Scientist: How does an antibody grip a surface where acidic and basic side chains crowd together on a helix, flanked by exposed backbone and small hydrophobic patches? That is the problem at this site on the BRCT domain of Prochlorococcus marinus DNA ligase.

The target sequence is: QEKLQFSGKTFVITGTMPSLSRANLEELIEREGGKVNSSVSSKTNYLVAGEKPGNKLKKAKELGIKVINEQELMTLISN

The starting antibody Fv is: VH: QVQLVQSGAEVKKPGASVKVSCKAFGYDFTEYVIHWVRQAPGQGLEWVGWIRIELDSTRYAQKFQGRVTMTRDTSISTAYMELSRLRSDDTAVYYCARAGMVGGRYKISWGQGTMVTVSS VL: DIQMTQSPSSVSASVGDRVTIACQASQYIFYSLNWYQQRPGKAPQLLINKADRLASGVPSRFSGSGSGTDFTLTINSLQPEDFATYYCQQFLINPTTFGGGTKLEIK

Here is the predicted structure of the unmutated complex.
């Protein structure tokens, strides 16, 4: 019954975030049991998109990957 | 049902090393992160680092970088924290802790603490 | 690092009183703040997660509020078991950091 929040979830981070560095976001996701990959695939659960997200945003939309921003990610993170 | 049981108190001299164990019960040990937190006598709480058990990957607070090593043995569901080149200001109770969600509410399970005393 | 400043450092109160404890972060941390209770000789226990969410098994007389940099823990109608030390903790950026603590003593 107990699970880490992001157990079994994969993330890709793209663009520049308003508050947190990429390294900080990766650590937060990993601490909650998630995995951060460098590229988007059909197995990606979330794209975390900041400013100037580039081609990763386009690929995520083509594959139907859920796109969230920094604030939305912070809303999901619990510890 | 989650339980973390730590090794017993240690008395060490300056310059020595200490290795504290944290044995986990009641959950799938490999699926979680173990945090280590210490508390000097009469002082507040200080985070030392964490280990992601599945990946054997670690993060340490900068002040401990180079002196702390966190490891685990998944065959016996045990995490370890080793602190080297001990100083008197490393005297503290060292806790291991694991976070989880129960019924949509967060819960943290703590070990009972291990007192490490560094004195000459 | 993010510094967490708690106030007051201690407070004396009576059973039945209402107590408010403040915590201020040195930079914006959204809602990424926990509150802990620690009784002498025991490990800390989580009271409030993510600024205002009661942790499992915590009585409703405890409540949290705030966001950004300013946060408050409120204990309504103090009970004998509430006399302990309370810590806030930010979990936005490692190293996760704790406030200096507030010791709640019986008057």
């Amino acid at each position: 019954q107990e699970k880490l929040q992001f157990s079994g979830k994969t993330f890709v981070i793209t663009g520049t975030m308003p508050s947190l560095s990429r390294a900080n976001l990766e650590e937060l996701i990993e601490r909650e049991g998630g995995k951060v990959n460098s590229s988007v695939s059909s197995k990606t659960n979330y794209l975390v998109a900041g400013e100037k997200p580039g081609n990763k945003l386009k690929k995520a939309k083509e594959l139907g990957i859920k796109v969230i921003n920094e604030q939305e990610l912070m809303t999901l993170i619990s510890n | 049902q989650v339980q973390l049981v730590q090794s017993g108190a240690e008395v060490k001299k300056p310059g020595a090393s200490v290795k504290v164990s944290c044995k986990a019960f009641g959950y799938d040990f490999t699926e979680y992160v173990i945090h280590w937190v210490r508390q000097a006598p009469g002082q507040g709480l200080e985070w030392v680092g964490w280990i992601r058990i599945e990946l054997d990957s670690t993060r340490y607070a900068q002040k401990f970088q180079g002196r702390v090593t966190m490891t685990r043995d998944t065959s016996i569901s045990t995490a370890y924290m080793e602190l080297s080149r001990l100083r008197s200001d490393d005297t503290a109770v060292y806790y291991c802790a694991r976070a989880g969600m129960v019924g949509g509410r967060y819960k943290i399970s703590w070990g009972q603490g291990t007192m490490v005393t560094v004195s000459s | 690092d993010i510094q967490m400043t708690q106030s007051p450092s201690s407070v004396s109160a009576s059973v039945g009183d209402r107590v408010t404890i403040a915590c201020q972060a040195s930079q914006y941390i959204f809602y990424s703040l926990n509150w802990y209770q620690q009784r002498p000789g025991k490990a800390p226990q989580l009271l409030i997660n993510k600024a205002d969410r009661l942790a499992s098994g915590v009585p409703s007389r405890f409540s949290g509020s705030g966001s950004g940099t300013d946060f408050t823990l409120t204990i309504n109608s103090l009970q004998p078991e509430d006399f302990a030390t309370y810590y806030c903790q930010q979990f936005l950026i490692n190293p996760t950091t704790f406030g200096g603590g507030t010791k709640l003593e019986i008057k």

Colleague: It has to reconcile charge, hydrogen bonding and shape. Every structure and effect here comes from comparing computed models of the interface, not from measurement. Each candidate is made from the parent, the best design so far. Numbering runs sequentially along VH, VL and the target, without an antibody numbering scheme.

Scientist: What does VH Arg59 to Tyr do, in CDR-H2?

Colleague: It is predicted to impair binding, so the starting design remains the parent. The arginine lies against target Glu27 and forms salt bridges with it and Glu30. The tyrosine candidate has no reliable pose, but removing a positive charge beside two carboxylates is a plausible cost.

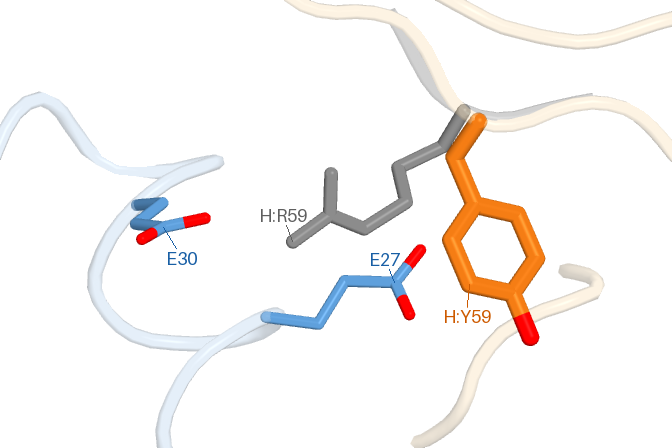
VH Arg59 to Tyr is overlaid on the parent's pose, with the old side chain gray, the new one orange, and target Glu27 and Glu30 blue. Here and below, any dashes link polar atoms that lie close in one sampled model; the text follows the consensus of the predictions, so the two can differ.

Scientist: And VH Arg52 to Ile in CDR-H2, with VL Asp52 to Ser in CDR-L2?

Colleague: The modelled interaction gets weaker. VH Arg52 hydrogen-bonds to the backbone of target Gly33 and Gly34, which an isoleucine side chain cannot do, while VL Asp52 has no consistent contact. That casts suspicion on the VH mutation, though the two come together and the new pose is uncertain.

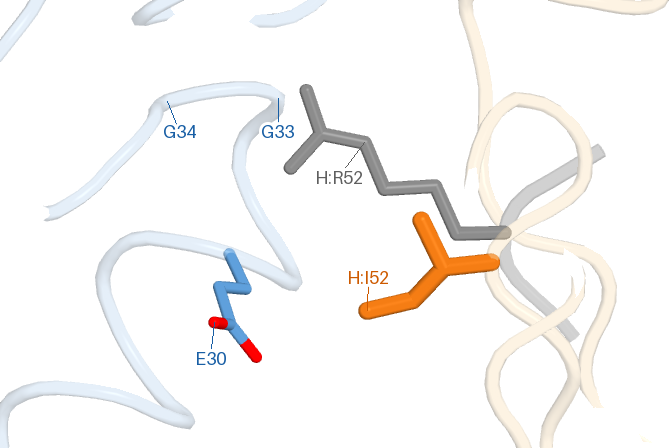
VH Arg52 to Ile is overlaid on the parent's pose near target Glu30, Gly33 and Gly34.

Scientist: What about VH Arg52 to Lys?

Colleague: That is also a predicted loss, with no dependable pose. Lysine keeps the charge, so charge alone seems insufficient. Arginine's flat guanidinium group can reach several backbone carbonyls at once, an arrangement that lysine's single amine probably cannot reproduce at the target's two glycines.

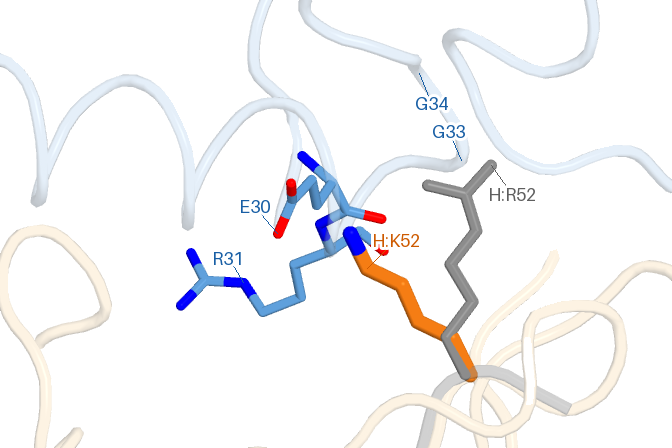
VH Arg52 to Lys is laid onto the parent's pose beside target Glu30, Arg31, Gly33 and Gly34.

Scientist: In CDR-H1, how does VH Tyr32 to Arg fare?

Colleague: It is predicted to bind worse. The tyrosine rests along target Glu2, Lys3 and Leu4, hydrogen-bonding to the backbone of the first two. The candidate cannot be placed with confidence, so I can only infer that a positive charge sits poorly beside that lysine and leucine.

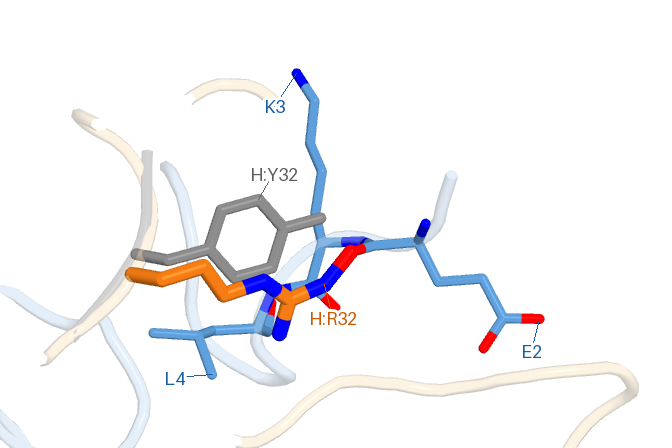
VH Tyr32 to Arg is shown with target Glu2, Lys3 and Leu4.

Scientist: Suppose CDR-L3 takes both VL Leu92 to Trp and VL Asn94 to Arg.

Colleague: The pair is predicted to impair binding and is dropped. The leucine touches target Leu20, and the asparagine hydrogen-bonds to target Glu27 and Arg31. Tryptophan might be too bulky, or the new arginine might repel Arg31. Without a trustworthy pose or separate mutations, neither can be blamed.

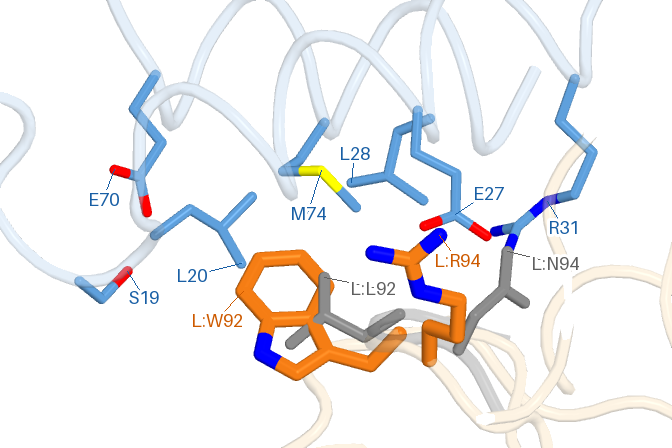
VL Leu92 to Trp and VL Asn94 to Arg appear with target residues including Leu20, Glu27 and Arg31.

Scientist: In the same loop, what comes of VL Thr96 to His?

Colleague: The modelled interaction gets stronger, and this candidate becomes the parent. Threonine makes no lasting contact, whereas histidine leans against target Arg31 and hydrogen-bonds to it. The longer reach of its polar ring apparently outweighs the loss of packing between VL Asn94 and target Glu27.

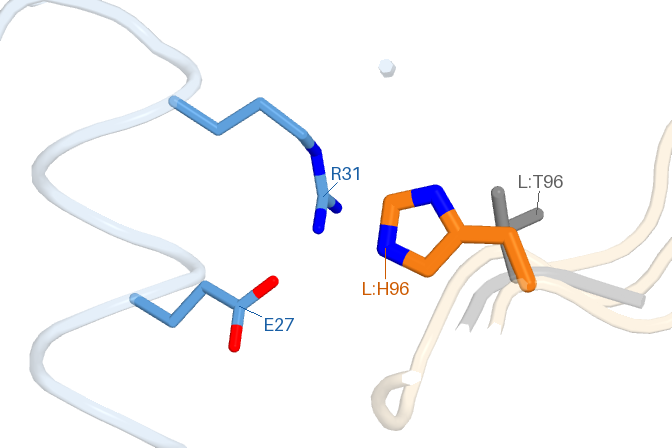
VL Thr96 to His is shown with target Glu27 and Arg31.

Scientist: From that parent, what does VH Tyr32 to Leu do?

Colleague: Predicted binding is about the same, so tyrosine stays. Leucine gives up the contacts with target Glu2 and Lys3 and only grazes Leu4. Other residues seem to compensate: VH Val33 meets target Leu4, and VH Arg98 and VH Met101 bond to the backbone of target Glu2 and Lys3, respectively, although VH Trp50 loses its packing against target Glu30. The position may tolerate a hydrophobic replacement better than a positive one.

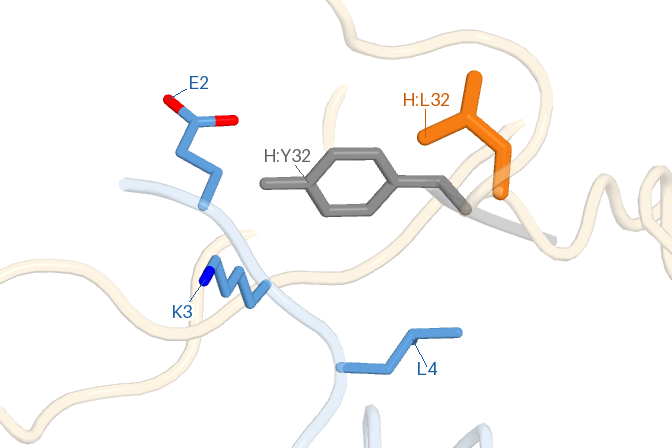
VH Tyr32 to Leu appears beside target Glu2, Lys3 and Leu4.

Scientist: And VH Arg52 to Ile by itself?

Colleague: A large predicted loss. In this parent, the arginine bonds to the backbone of target Glu30, Gly33 and Gly34, and with isoleucine no convincing pose emerges. The mutation is damaging without any change at VL Asp52, which supports the idea that this backbone needs arginine's spread of hydrogen-bond donors.

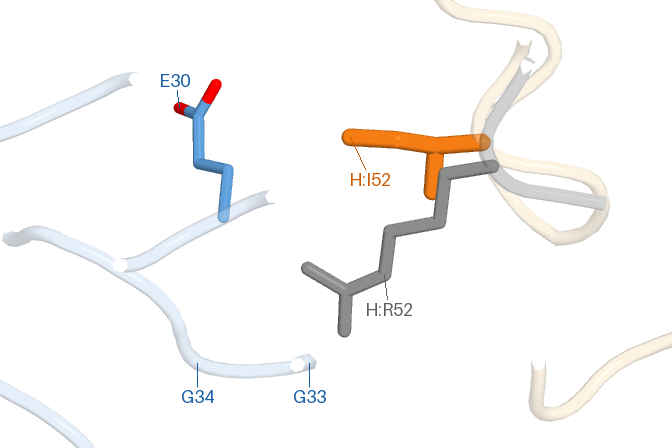
VH Arg52 to Ile is superimposed on the parent's pose with target Glu30, Gly33 and Gly34.

Scientist: How about VL Phe30 to Asn in CDR-L1, together with VL Asn94 to Leu?

Colleague: That candidate is predicted to bind worse. The phenylalanine covers target Ser19, Glu70, Gln71 and Met74, while asparagine keeps only the Met74 packing and hydrogen-bonds to Gln71. VL Leu94 settles against target Glu27, which its predecessor hardly reaches in this parent. Either the lost ring or a nonpolar group beside a carboxylate could be responsible.

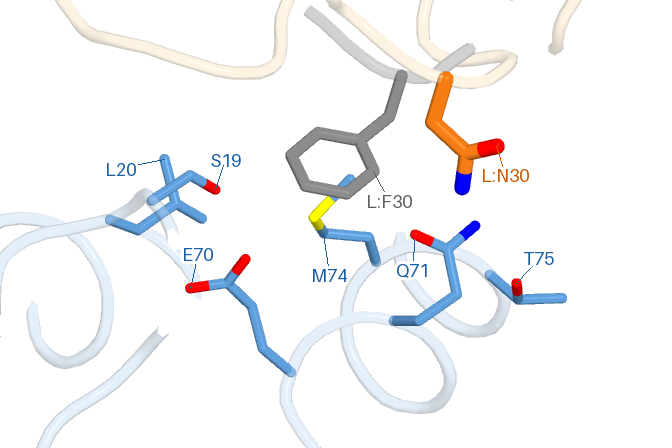
VL Phe30 to Asn is drawn with target residues including Ser19, Glu70, Gln71 and Met74.

Scientist: Back in CDR-H2, what happens with VH Trp50 to Gln?

Colleague: The modelled interaction gets much weaker. Tryptophan lies across target Glu27, Glu30 and Arg31 and hydrogen-bonds to Glu27. Charged side chains have hydrocarbon stems that can rest on a broad ring. Glutamine presumably cannot supply that surface, though its pose is unresolved.

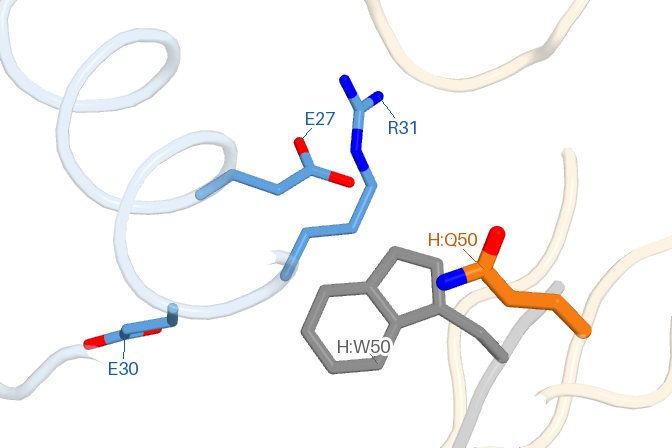
VH Trp50 to Gln is shown with target Glu27, Glu30 and Arg31.

Scientist: And VL Phe91 to Leu, in CDR-L3?

Colleague: It is predicted to improve binding and is carried forward. The residue keeps its backbone hydrogen bond to target Arg31, but its packing shifts from target Ser78 and Asn79 to Arg31 itself. Elsewhere, VH Glu54 gains a salt bridge with target Lys35 and VL Asn34 bonds to target Asn79, while VL Ile93 loses touch with target Leu20. The smaller side chain may let the whole interface settle differently.

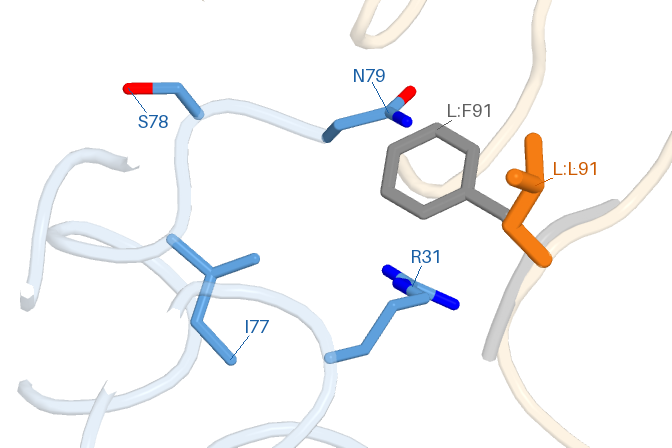
VL Phe91 to Leu appears with target Arg31, Ile77, Ser78 and Asn79.

Scientist: What does VH Trp50 to Arg give?

Colleague: Predicted binding is far worse, and tryptophan stays. Its ring still spans target Glu27, Glu30 and Arg31 in the parent, whereas the candidate has no well-defined pose. Arginine could in principle pair with the glutamates, so this result, alongside glutamine's, suggests that the ring's breadth and rigidity matter most.

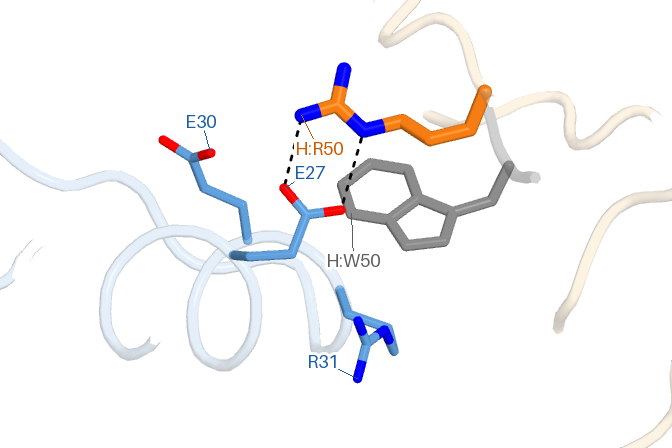
VH Trp50 to Arg is drawn beside target Glu27, Glu30 and Arg31.

Scientist: How does VH Arg59 to Lys compare?

Colleague: The modelled interaction is essentially unchanged, and the parent keeps arginine. Lysine still lies against target Glu27 but shows neither salt bridge. Given tyrosine's predicted loss in an earlier parent, a flexible positive side chain near the glutamates may count for more than exact pairing.

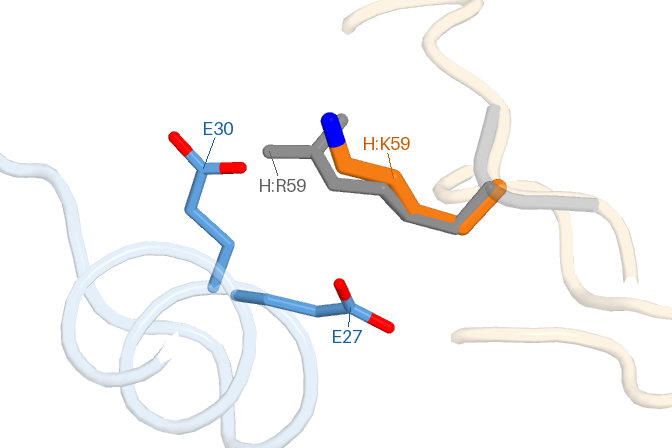
VH Arg59 to Lys is shown with target Glu27 and Glu30.

Scientist: In CDR-H3, what about VH Tyr106 to Ala?

Colleague: There is no clear predicted gain or loss, so the parent stands. Tyrosine touches target Asn79, while alanine has no persistent contact, and VL Phe30 also slips off target Ser19. The tyrosine ring seems to contribute little.

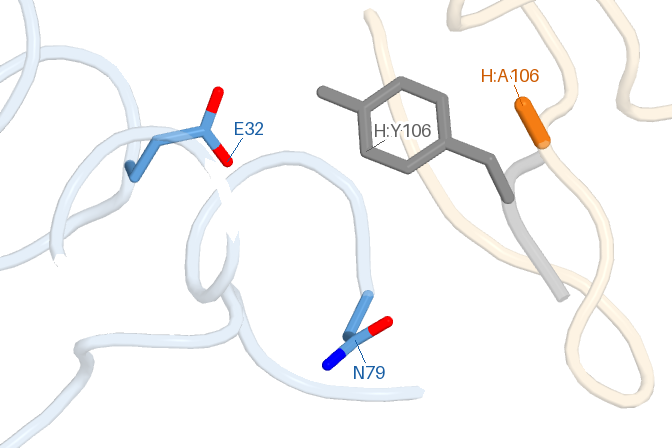
VH Tyr106 to Ala appears near target Glu32 and Asn79.

Scientist: Take VL Phe30 to Arg with the framework mutation VL Asn49 to Ser.

Colleague: Predicted binding holds about level, and neither is kept. Arginine retains packing with target Met74 and hydrogen-bonds to Gln71, but serine loses asparagine's bond to the backbone of target Ser78. VH Tyr106 and VL Asn34 lose contact with target Asn79, and VL Lys50 loses its bond to target Thr75, while VL His96 regains one to target Arg31. These changes may offset each other.

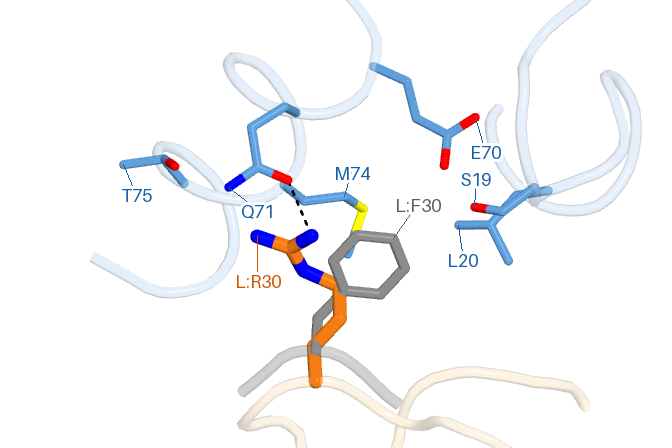
VL Phe30 to Arg is drawn with target residues including Ser19, Gln71 and Met74.

Scientist: And VH Tyr106 to Lys with VL Phe30 to Tyr?

Colleague: This pair is predicted to bind better, and both are kept. Lysine preserves the contact with target Asn79 and adds a salt bridge to target Glu32. The new tyrosine still covers target Gln71 and Met74, trading Ser19 for packing and a hydrogen bond with Glu70. VL Asn34 loses its bond to target Asn79. Each mutation finds an acidic partner, so either or both could explain the gain.

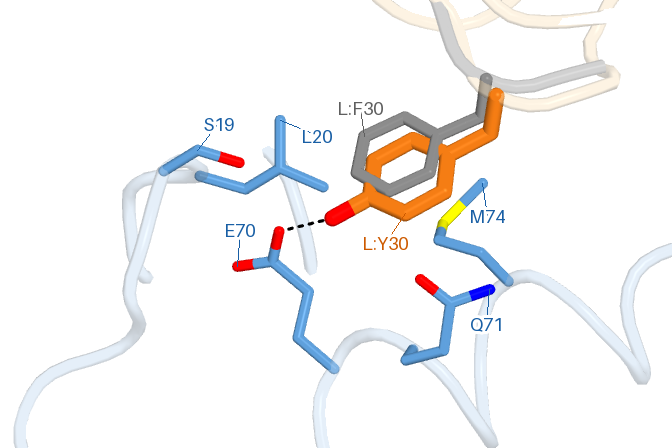
VL Phe30 to Tyr is shown with target residues including Glu70, Gln71 and Met74.

Scientist: Which design comes out best overall?

Colleague: That one, combining VH Tyr106 to Lys with VL Phe30 to Tyr, VL Phe91 to Leu and VL Thr96 to His. It is predicted to bind far better than the start, with a confidently modelled interface.

Its sequence is: VH: QVQLVQSGAEVKKPGASVKVSCKAFGYDFTEYVIHWVRQAPGQGLEWVGWIRIELDSTRYAQKFQGRVTMTRDTSISTAYMELSRLRSDDTAVYYCARAGMVGGRKKISWGQGTMVTVSS VL: DIQMTQSPSSVSASVGDRVTIACQASQYIYYSLNWYQQRPGKAPQLLINKADRLASGVPSRFSGSGSGTDFTLTINSLQPEDFATYYCQQLLINPHTFGGGTKLEIK

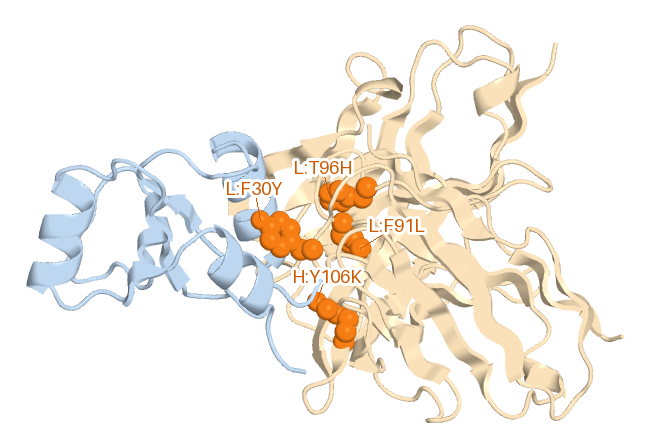
The whole final complex shows the target in pale blue and the antibody in pale orange, with side chains that differ from the start as orange spheres.

Scientist: So what does this target want from a binder?

Colleague: The predictions favor surrounding target Glu27, Glu30 and Arg31 with a broad ring at VH Trp50, a positive side chain at VH position 59, and leucine over phenylalanine at VL position 91. They also favor VL His96, although its Arg31 contact does not persist in the final model. Next door, VH Arg52 supplies hydrogen bonds to the target's glycine backbone.

Around that core, they favor VH Lys106 and VL Tyr30 as a pair, facing target Glu32 and Glu70, and tyrosine or leucine at VH position 32. The changes to avoid, by these predictions, are tyrosine at VH position 59, arginine at VH position 32, the two paired mutations involving VL Asn94, and above all replacing VH Trp50 or VH Arg52.